The starting design was a 66-residue helical minibinder modelled against a Mycobacteriales protein of the polyketide cyclase / dehydrase and lipid transport family.

Target sequence: MAVTGNKEVDIEAEPAAVLEVLADVEGLPSWSPVHKKIEVLDRYDDGRPHHVKMAVSILGINDEQVVEYTWSDTKVSWDLVEGSQQKSQHGEYTLTPTAKGTHVAFSLTVDPKIPVPGFLVKKGTKTVLEAATEGLRQQVVG

Starting design: SYEPLLAKMTEGQRKVLFELVDGVMENMNEEVDRRFESMMNSMSEEDAETFIQAYILIARKRLAEQ

Folding the sequences together gives this model.
């Protein structure tokens, strides 16, 4: 039913710099193969994205969804408000300072509307986790 | 609508698709998963995407009819 994926990456940049890349959600299509289009629907008073509409594609499977973001200095998380293919979604990045920069922990839990074959779950999870971690690292330091 | 997607398939592929929908909707297990993977691996990437899209649409319709 629900599927959870986790992956960690160390990035040679300060947590604030990592968080700045994550907050630039409109940049996602330029570096994440999962994110095709982004539309920020509204923002918090500090300018951070609040509700974001996005078109995503995983293994050729397209989904349009709206997520609600929550922010702190060390964490960004989101929950699905509505989506064409999913009942629910919770994702988060947790940032921990290290001697050389930031340790980033990514977690994503998705509950699909229809049953998905396990081999597709495994393959899709791998794709998302790579984009979310190594893809992020390359965007931050590259 | 999934009808245009079915038109791109052979009759045999359509039959297997509906058998897999029934199997996945009833009870996802290792045998159903293996059959699904085997069918998709026998196709081009484009045909596999078509197969998956048809599966999604048919499965959604089946759930709505329950």
């Amino acid at each position: 039913m629900a599927v959870t994926g986790n992956k960690e990456v160390d990035i040679e940049a300060e947590p604030a710099a990592v968080l700045e890349v994550l907050a630039d959600v409109e940049g996602l299509p330029s570096w994440s193969p999962v994110h095709k289009k982004i539309e920020v629907l509204d923002r918090y008073d500090d300018g951070r994205p609040h509700h974001v509409k996005m078109a995503v594609s995983i293994l050729g499977i397209n989904d349009e969804q709206v997520v609600e973001y929550t922010w702190s200095d060390t964490k960004v998380s989101w929950d699905l408000v509505e989506g064409s293919q999913q009942k629910s979604q919770h994702g988060e990045y947790t940032l921990t300072p290290t001697a050389k920069g930031t340790h980033v922990a990514f977690s994503l839990t998705v509950d699909p509307k229809i049953p998905v074959p396990g081999f597709l779950v495994k393959k899709g999870t791998k794709t998302v986790l790579e984009a979310a971690t190594e893809g992020l690292r390359q965007q931050v330091v590259g | 609508s999934y009808e245009p997607l079915l038109a791109k398939m052979t009759e045999g592929q359509r039959k297997v698709l509906f058998e897999l929908v029934d199997g996945v909707m009833e009870n996802m297990n290792e045998e159903v998963d293996r059959r699904f993977e085997s069918m998709m691996n026998s196709m081009s990437e484009e045909d596999a995407e078509t197969f998956i899209q048809a599966y999604i649409l048919i499965a959604r319709k089946r759930l709505a009819e329950q």

The binder sat against a largely nonpolar stretch of the target, I114 to L120. Binder V24 in helix 2 met target P115, and M28 in the following loop met P117. In helix 3, D33 hydrogen-bonded to the target backbone at G118 and F119, while F36, E37 and M40 gathered around target F119. Helix 4 lay along target G60, I61 and I114. All structures and binding changes described here were computed, and none was checked by experiment.

## Mutant 1: R35K+M39F

With R35K+M39F on the binder, predicted affinity roughly matched that of the starting design. Neither helix 3 position made lasting contact with the target before or after, which probably explained the tolerance. The swaps were not kept.

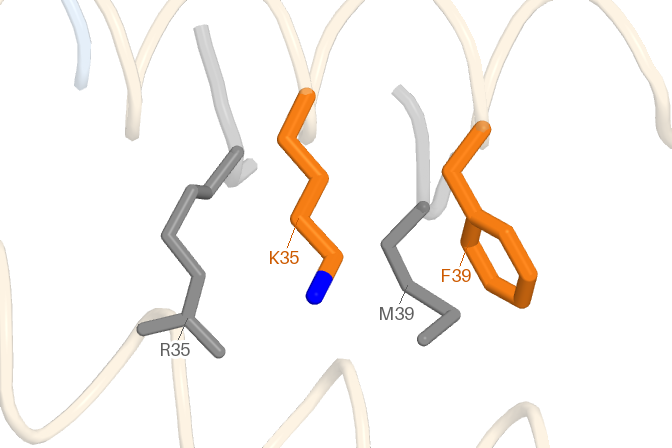
R35K+M39F, with old side chains gray and new ones orange; target residues, blue in other close-ups, were too distant to draw. Each close-up shows one of several predicted models, with close polar atoms joined by dashes; the text follows the consensus of the predictions, so the two can differ.

## Mutant 2: R60E

For R60E, the model indicated essentially unaltered binding, and the swap was set aside. In helix 4, arginine had rested against target I114, whereas glutamate only grazed S84, Q85 and I114. Tolerance of this charge reversal suggested that the positive charge contributed little.

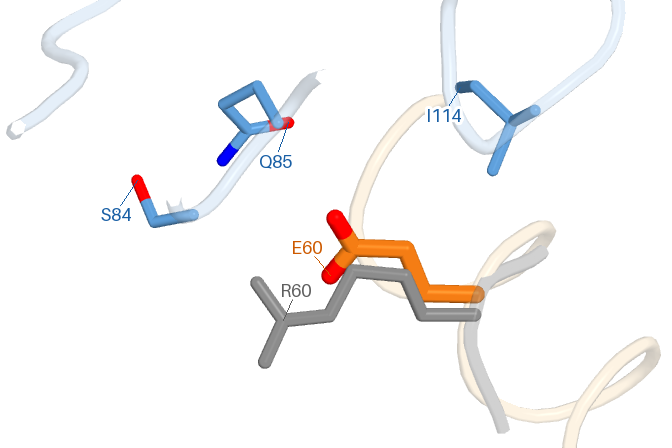
R60E beside target S84, Q85 and I114.

## Mutant 3: D33T

The D33T form was predicted to grip the target less tightly and was dropped. It could not be placed reliably, leaving its contacts unknown. Threonine lacks the carboxylate of aspartate and may have been unable to reproduce the hydrogen bonds to the target backbone at G118 and F119.

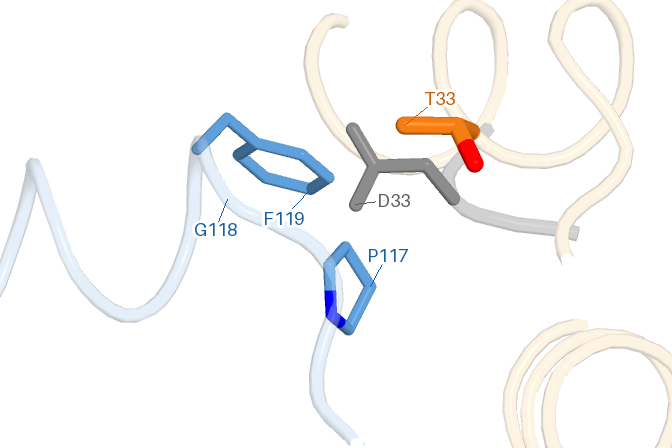
D33T with target P117, G118 and F119.

## Mutant 4: Q53L

After Q53L, the modelled interface was plausibly as stable as before. This helix 4 position gave up its hydrogen bond to the backbone of target G60 and only brushed I61. Either the bond mattered little, or new contacts from binder F36 and Y55 offset its loss. Glutamine was retained.

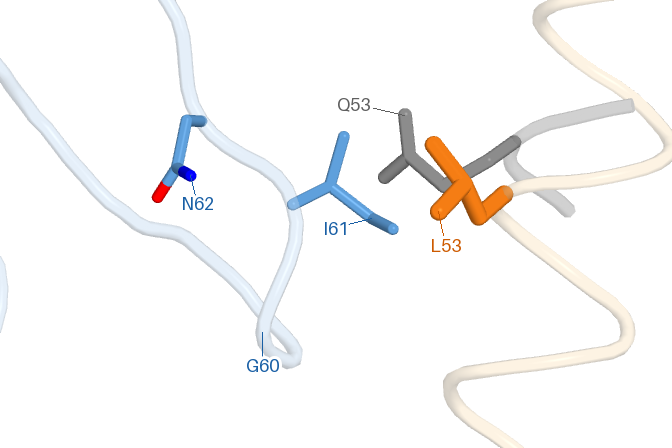
Q53L near target G60, I61 and N62.

## Mutant 5: Y55R+I56Q

The Y55R+I56Q complex was predicted to be looser than that of the running best, and neither swap was kept. In helix 4, Y55 had touched target I114 and hydrogen-bonded to the P115 backbone, while I56 lay against I61 and I114. Polar replacements may have suited this hydrophobic patch poorly, but the mutant's placement was uncertain and the two effects could not be separated.

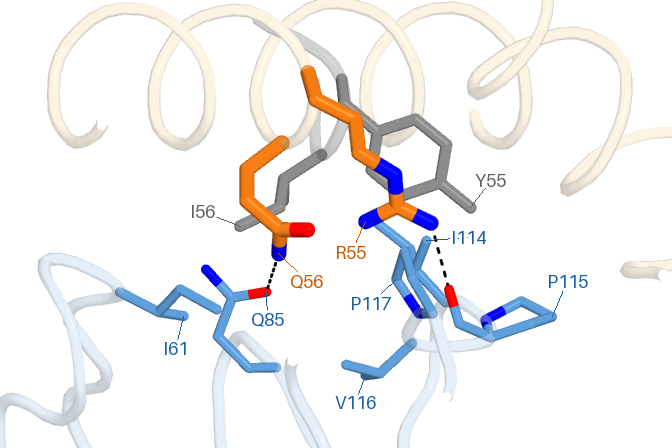
Y55R+I56Q with target I61, Q85 and I114 to P117.

## Mutant 6: V24Y+Y55L

With V24Y+Y55L, computed affinity fell below the running best, and the pair was discarded. No dependable binding arrangement emerged. Tyrosine may have crowded target P115 where valine had fitted, and leucine lacks the hydroxyl that Y55 could offer the P115 backbone. Either swap could have been responsible.

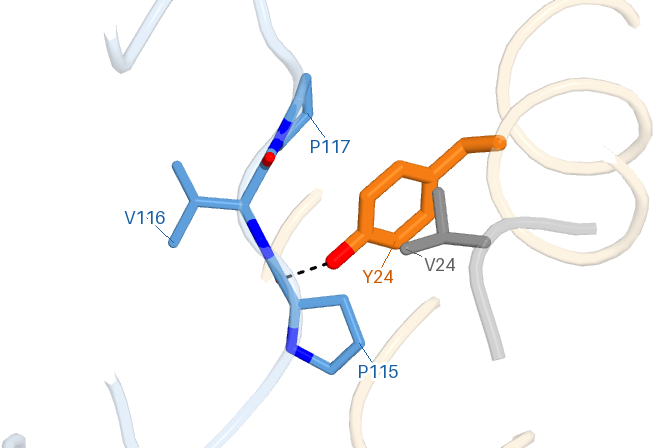
V24Y beside target P115, V116 and P117.

## Mutant 7: M40V

The model returned improved binding for M40V, which became the running best. Methionine in helix 3 had reached target F119 and L120, whereas valine met only F119. Binder Q53 also lost its hydrogen bond to target G60. The contacts did not explain the gain, although a shorter side chain may have had less flexibility to lose on binding.

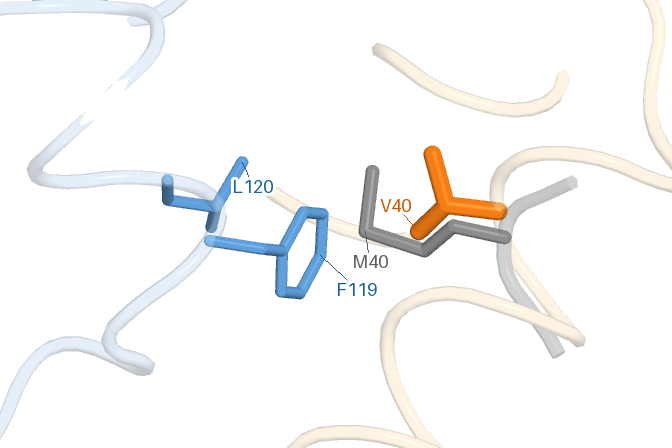
M40V against target F119 and L120.

## Mutant 8: F36V

The F36V form was expected to hold the target far less tightly than the running best and was rejected. Phenylalanine in helix 3 had spanned target P117 and F119, but valine reached only F119. Aromatic rings stack well against proline, so losing that contact was a likely cause. New contacts from binder L20 and Y55 to P117 apparently did not compensate.

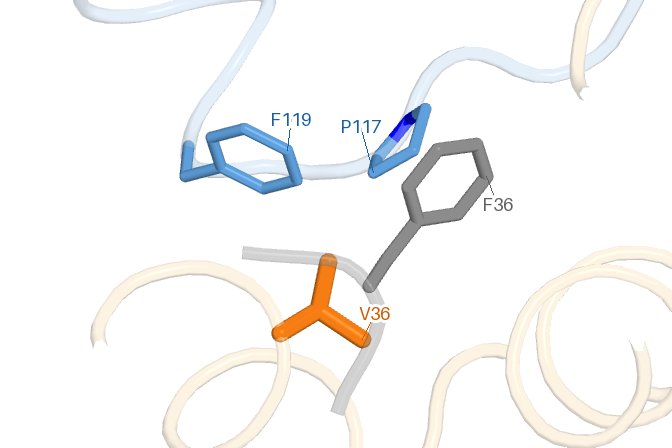
F36V with target P117 and F119.

## Mutant 9: V24A

After V24A, the computed interface was plausibly more stable, and the swap joined M40V in the running best. Alanine only skimmed target P115, where valine had made steady contact, but binder M28 now extended across P115 and V116 as well as P117. Binder Q53 regained its hydrogen bond to target G60, while E49 lost touch with that residue. The smaller side chain may have let M28 settle closer.

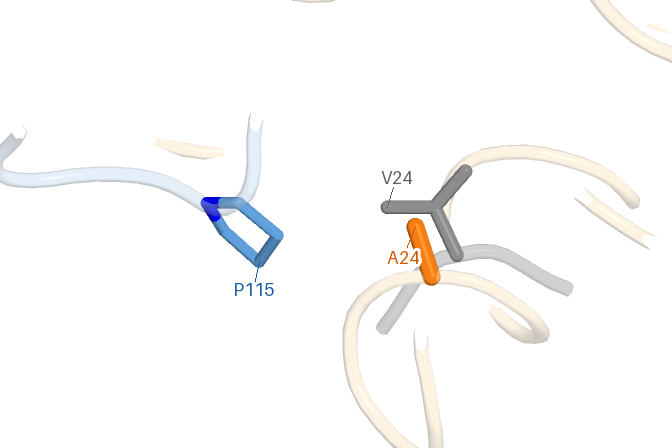
V24A next to target P115.

## Mutant 10: E37D

The E37D variant was predicted to bind less tightly than the running best and was not carried forward. Both acidic residues touched target F119 from helix 3. However, binder D33 lost its packing against G118 and its hydrogen bond to F119, and binder R60 lost a hydrogen bond to the target S84 backbone. Shortening residue 37 may have unsettled D33, one helical turn away.

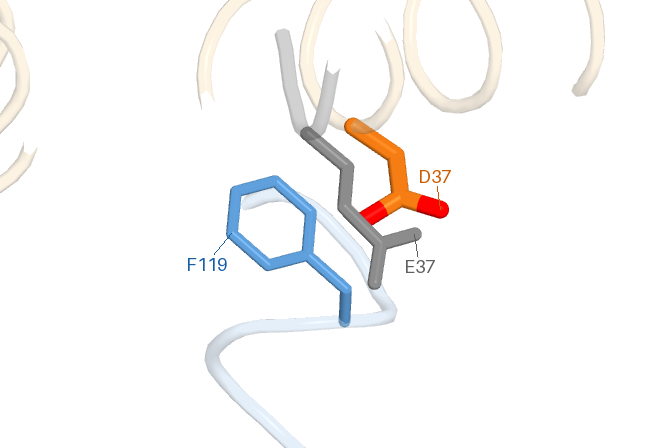
E37D beside target F119.

## Mutant 11: M28I

With M28I on the binder, predicted affinity dropped far below the running best, so methionine stayed. Isoleucine still met target P115, V116 and P117, and although binder R60 lost its bond to target S84, the contacts did not account for so large a fall. A rigid, β-branched side chain may have fitted the binder loop poorly.

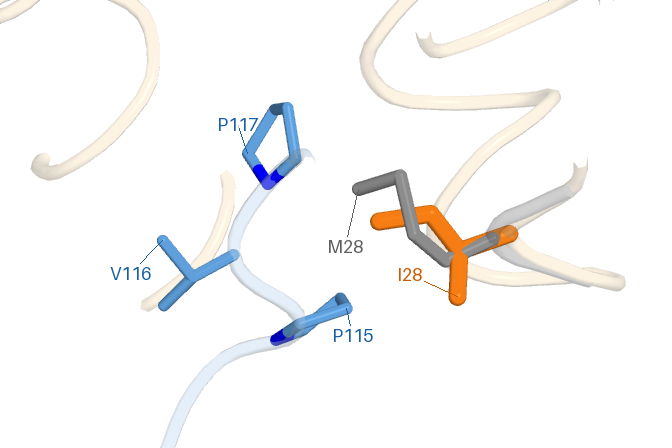
M28I along target P115, V116 and P117.

## Mutant 12: I56V+R60H

For I56V+R60H, the model indicated improved binding, and both helix 4 swaps entered the running best. V56 preserved the contacts with target I61 and I114. H60 exchanged arginine's bond to the target S84 backbone for a hydrogen bond to Q85, and nestled against Q85, K113 and I114. This broader contact offered a plausible explanation, but neither swap was tested alone.

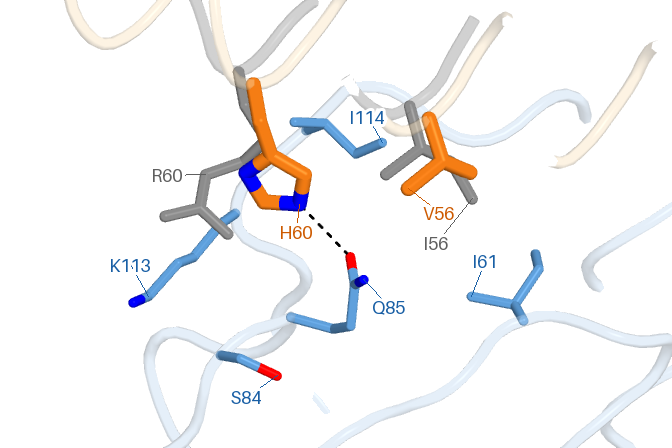
I56V+R60H among target I61, S84, Q85, K113 and I114.

## Mutant 13: H60G+R62K

The H60G+R62K form had a weaker predicted grip and was dropped. Glycine gave up histidine's interactions with target Q85 and K113 and scarcely reached I114, while binder position 62 had no persistent contact in either form. The lost contacts and glycine's tendency to destabilize helices could both have contributed, though an effect of R62K was not excluded.

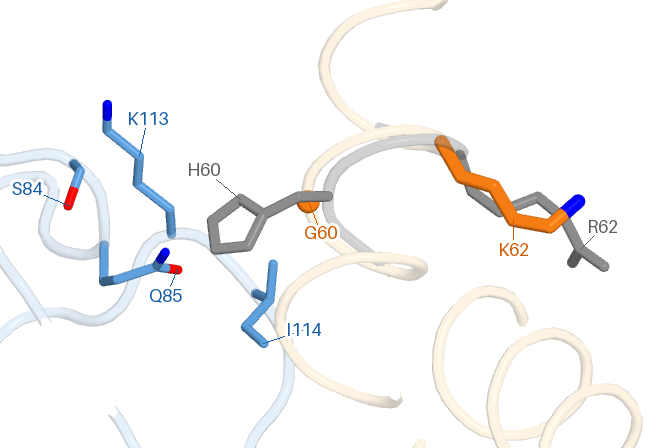
H60G+R62K with target S84, Q85, K113 and I114.

## Mutant 14: M28Y

After M28Y, the modelled interface was plausibly less stable, and the swap was not kept. Tyrosine stayed against target P117 and added a hydrogen bond to the G118 backbone, but it left P115 and V116. Binder D33 also stopped packing against target P117 and G118. As with isoleucine, the replacement seemed to fit less well than flexible, unbranched methionine.

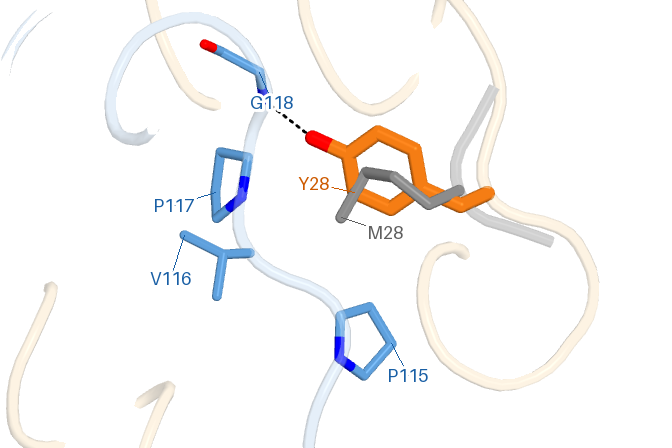
M28Y alongside target P115 to G118.

## Mutant 15: D33E+H60K

The D33E+H60K complex was computed to be far weaker than that of the running best, and the pair was rejected. E33 kept the hydrogen bond to the target backbone at G118 but lost the one at F119. K60 engaged target S84 in place of Q85, K113 and I114. Both longer side chains may have misplaced their polar groups, and their shares of the loss were unresolved.

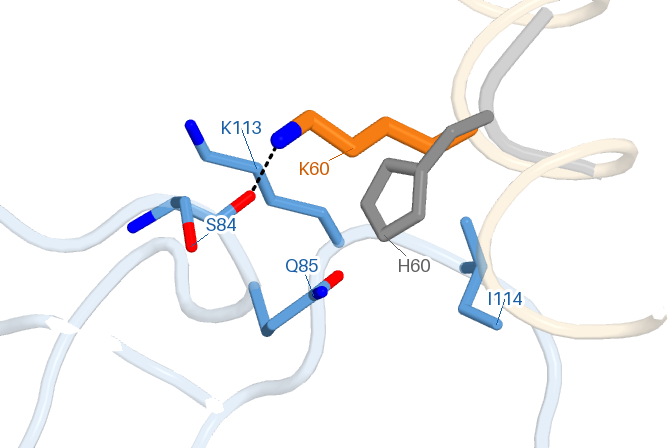
H60K near target S84, Q85, K113 and I114.

## Mutant 16: E49N+Y55R

With E49N+Y55R, predicted affinity decreased relative to the running best, and neither helix 4 swap was kept. N49 lost glutamate's contact with target G60, while R55 preserved a hydrogen bond to the P115 backbone and touched P117. Tyrosine's ring may have offered something beyond that bond, but E49N could also have caused the decline.

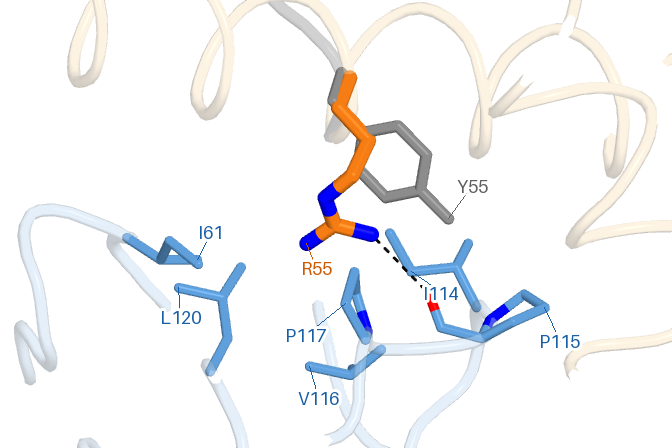
Y55R with target I61, I114 to P117 and L120.

## Final design

The best design overall carried V24A+M40V+I56V+R60H. It was predicted to bind far better than the starting design, and its interface was modelled with confidence.

Final sequence: SYEPLLAKMTEGQRKVLFELVDGAMENMNEEVDRRFESMVNSMSEEDAETFIQAYVLIAHKRLAEQ

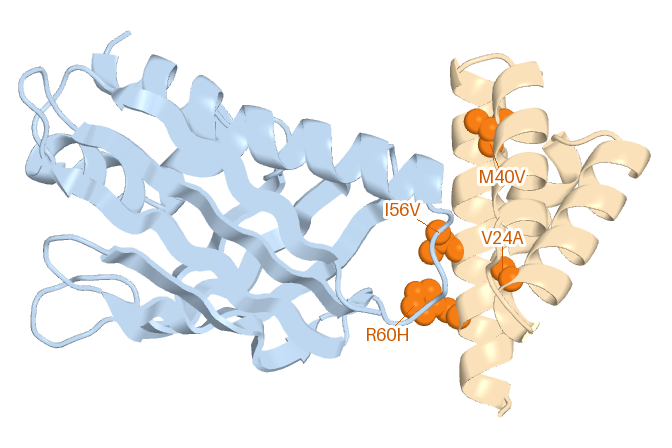
The whole final complex, with the target pale blue, the binder pale orange and side chains that differ from the start as orange spheres.

## What the target wanted from a binder

The predictions favored close nonpolar cover of target I114 to L120, secured by hydrogen bonds to its backbone. Single swaps gave the clearest support to a flexible methionine at binder position 28, an aromatic ring at 36 spanning target P117 and F119, and aspartate at 33 facing the G118 and F119 backbone. Glutamate was preferred to aspartate at binder position 37, and smaller nonpolar residues were favored at 24 (alanine) and 40 (valine).

Preferences in helix 4 rested on paired swaps and were less certain. They pointed to tyrosine at 55, an aliphatic residue at 56 against target I61 and I114, and histidine at 60 beside target Q85 and K113. Binder positions 35, 39 and 53 tolerated the replacements tried.

The predictions disfavored isoleucine or tyrosine at binder position 28, loss of the ring at 36, and departures from aspartate at 33, as well as every combination that removed Y55 or H60.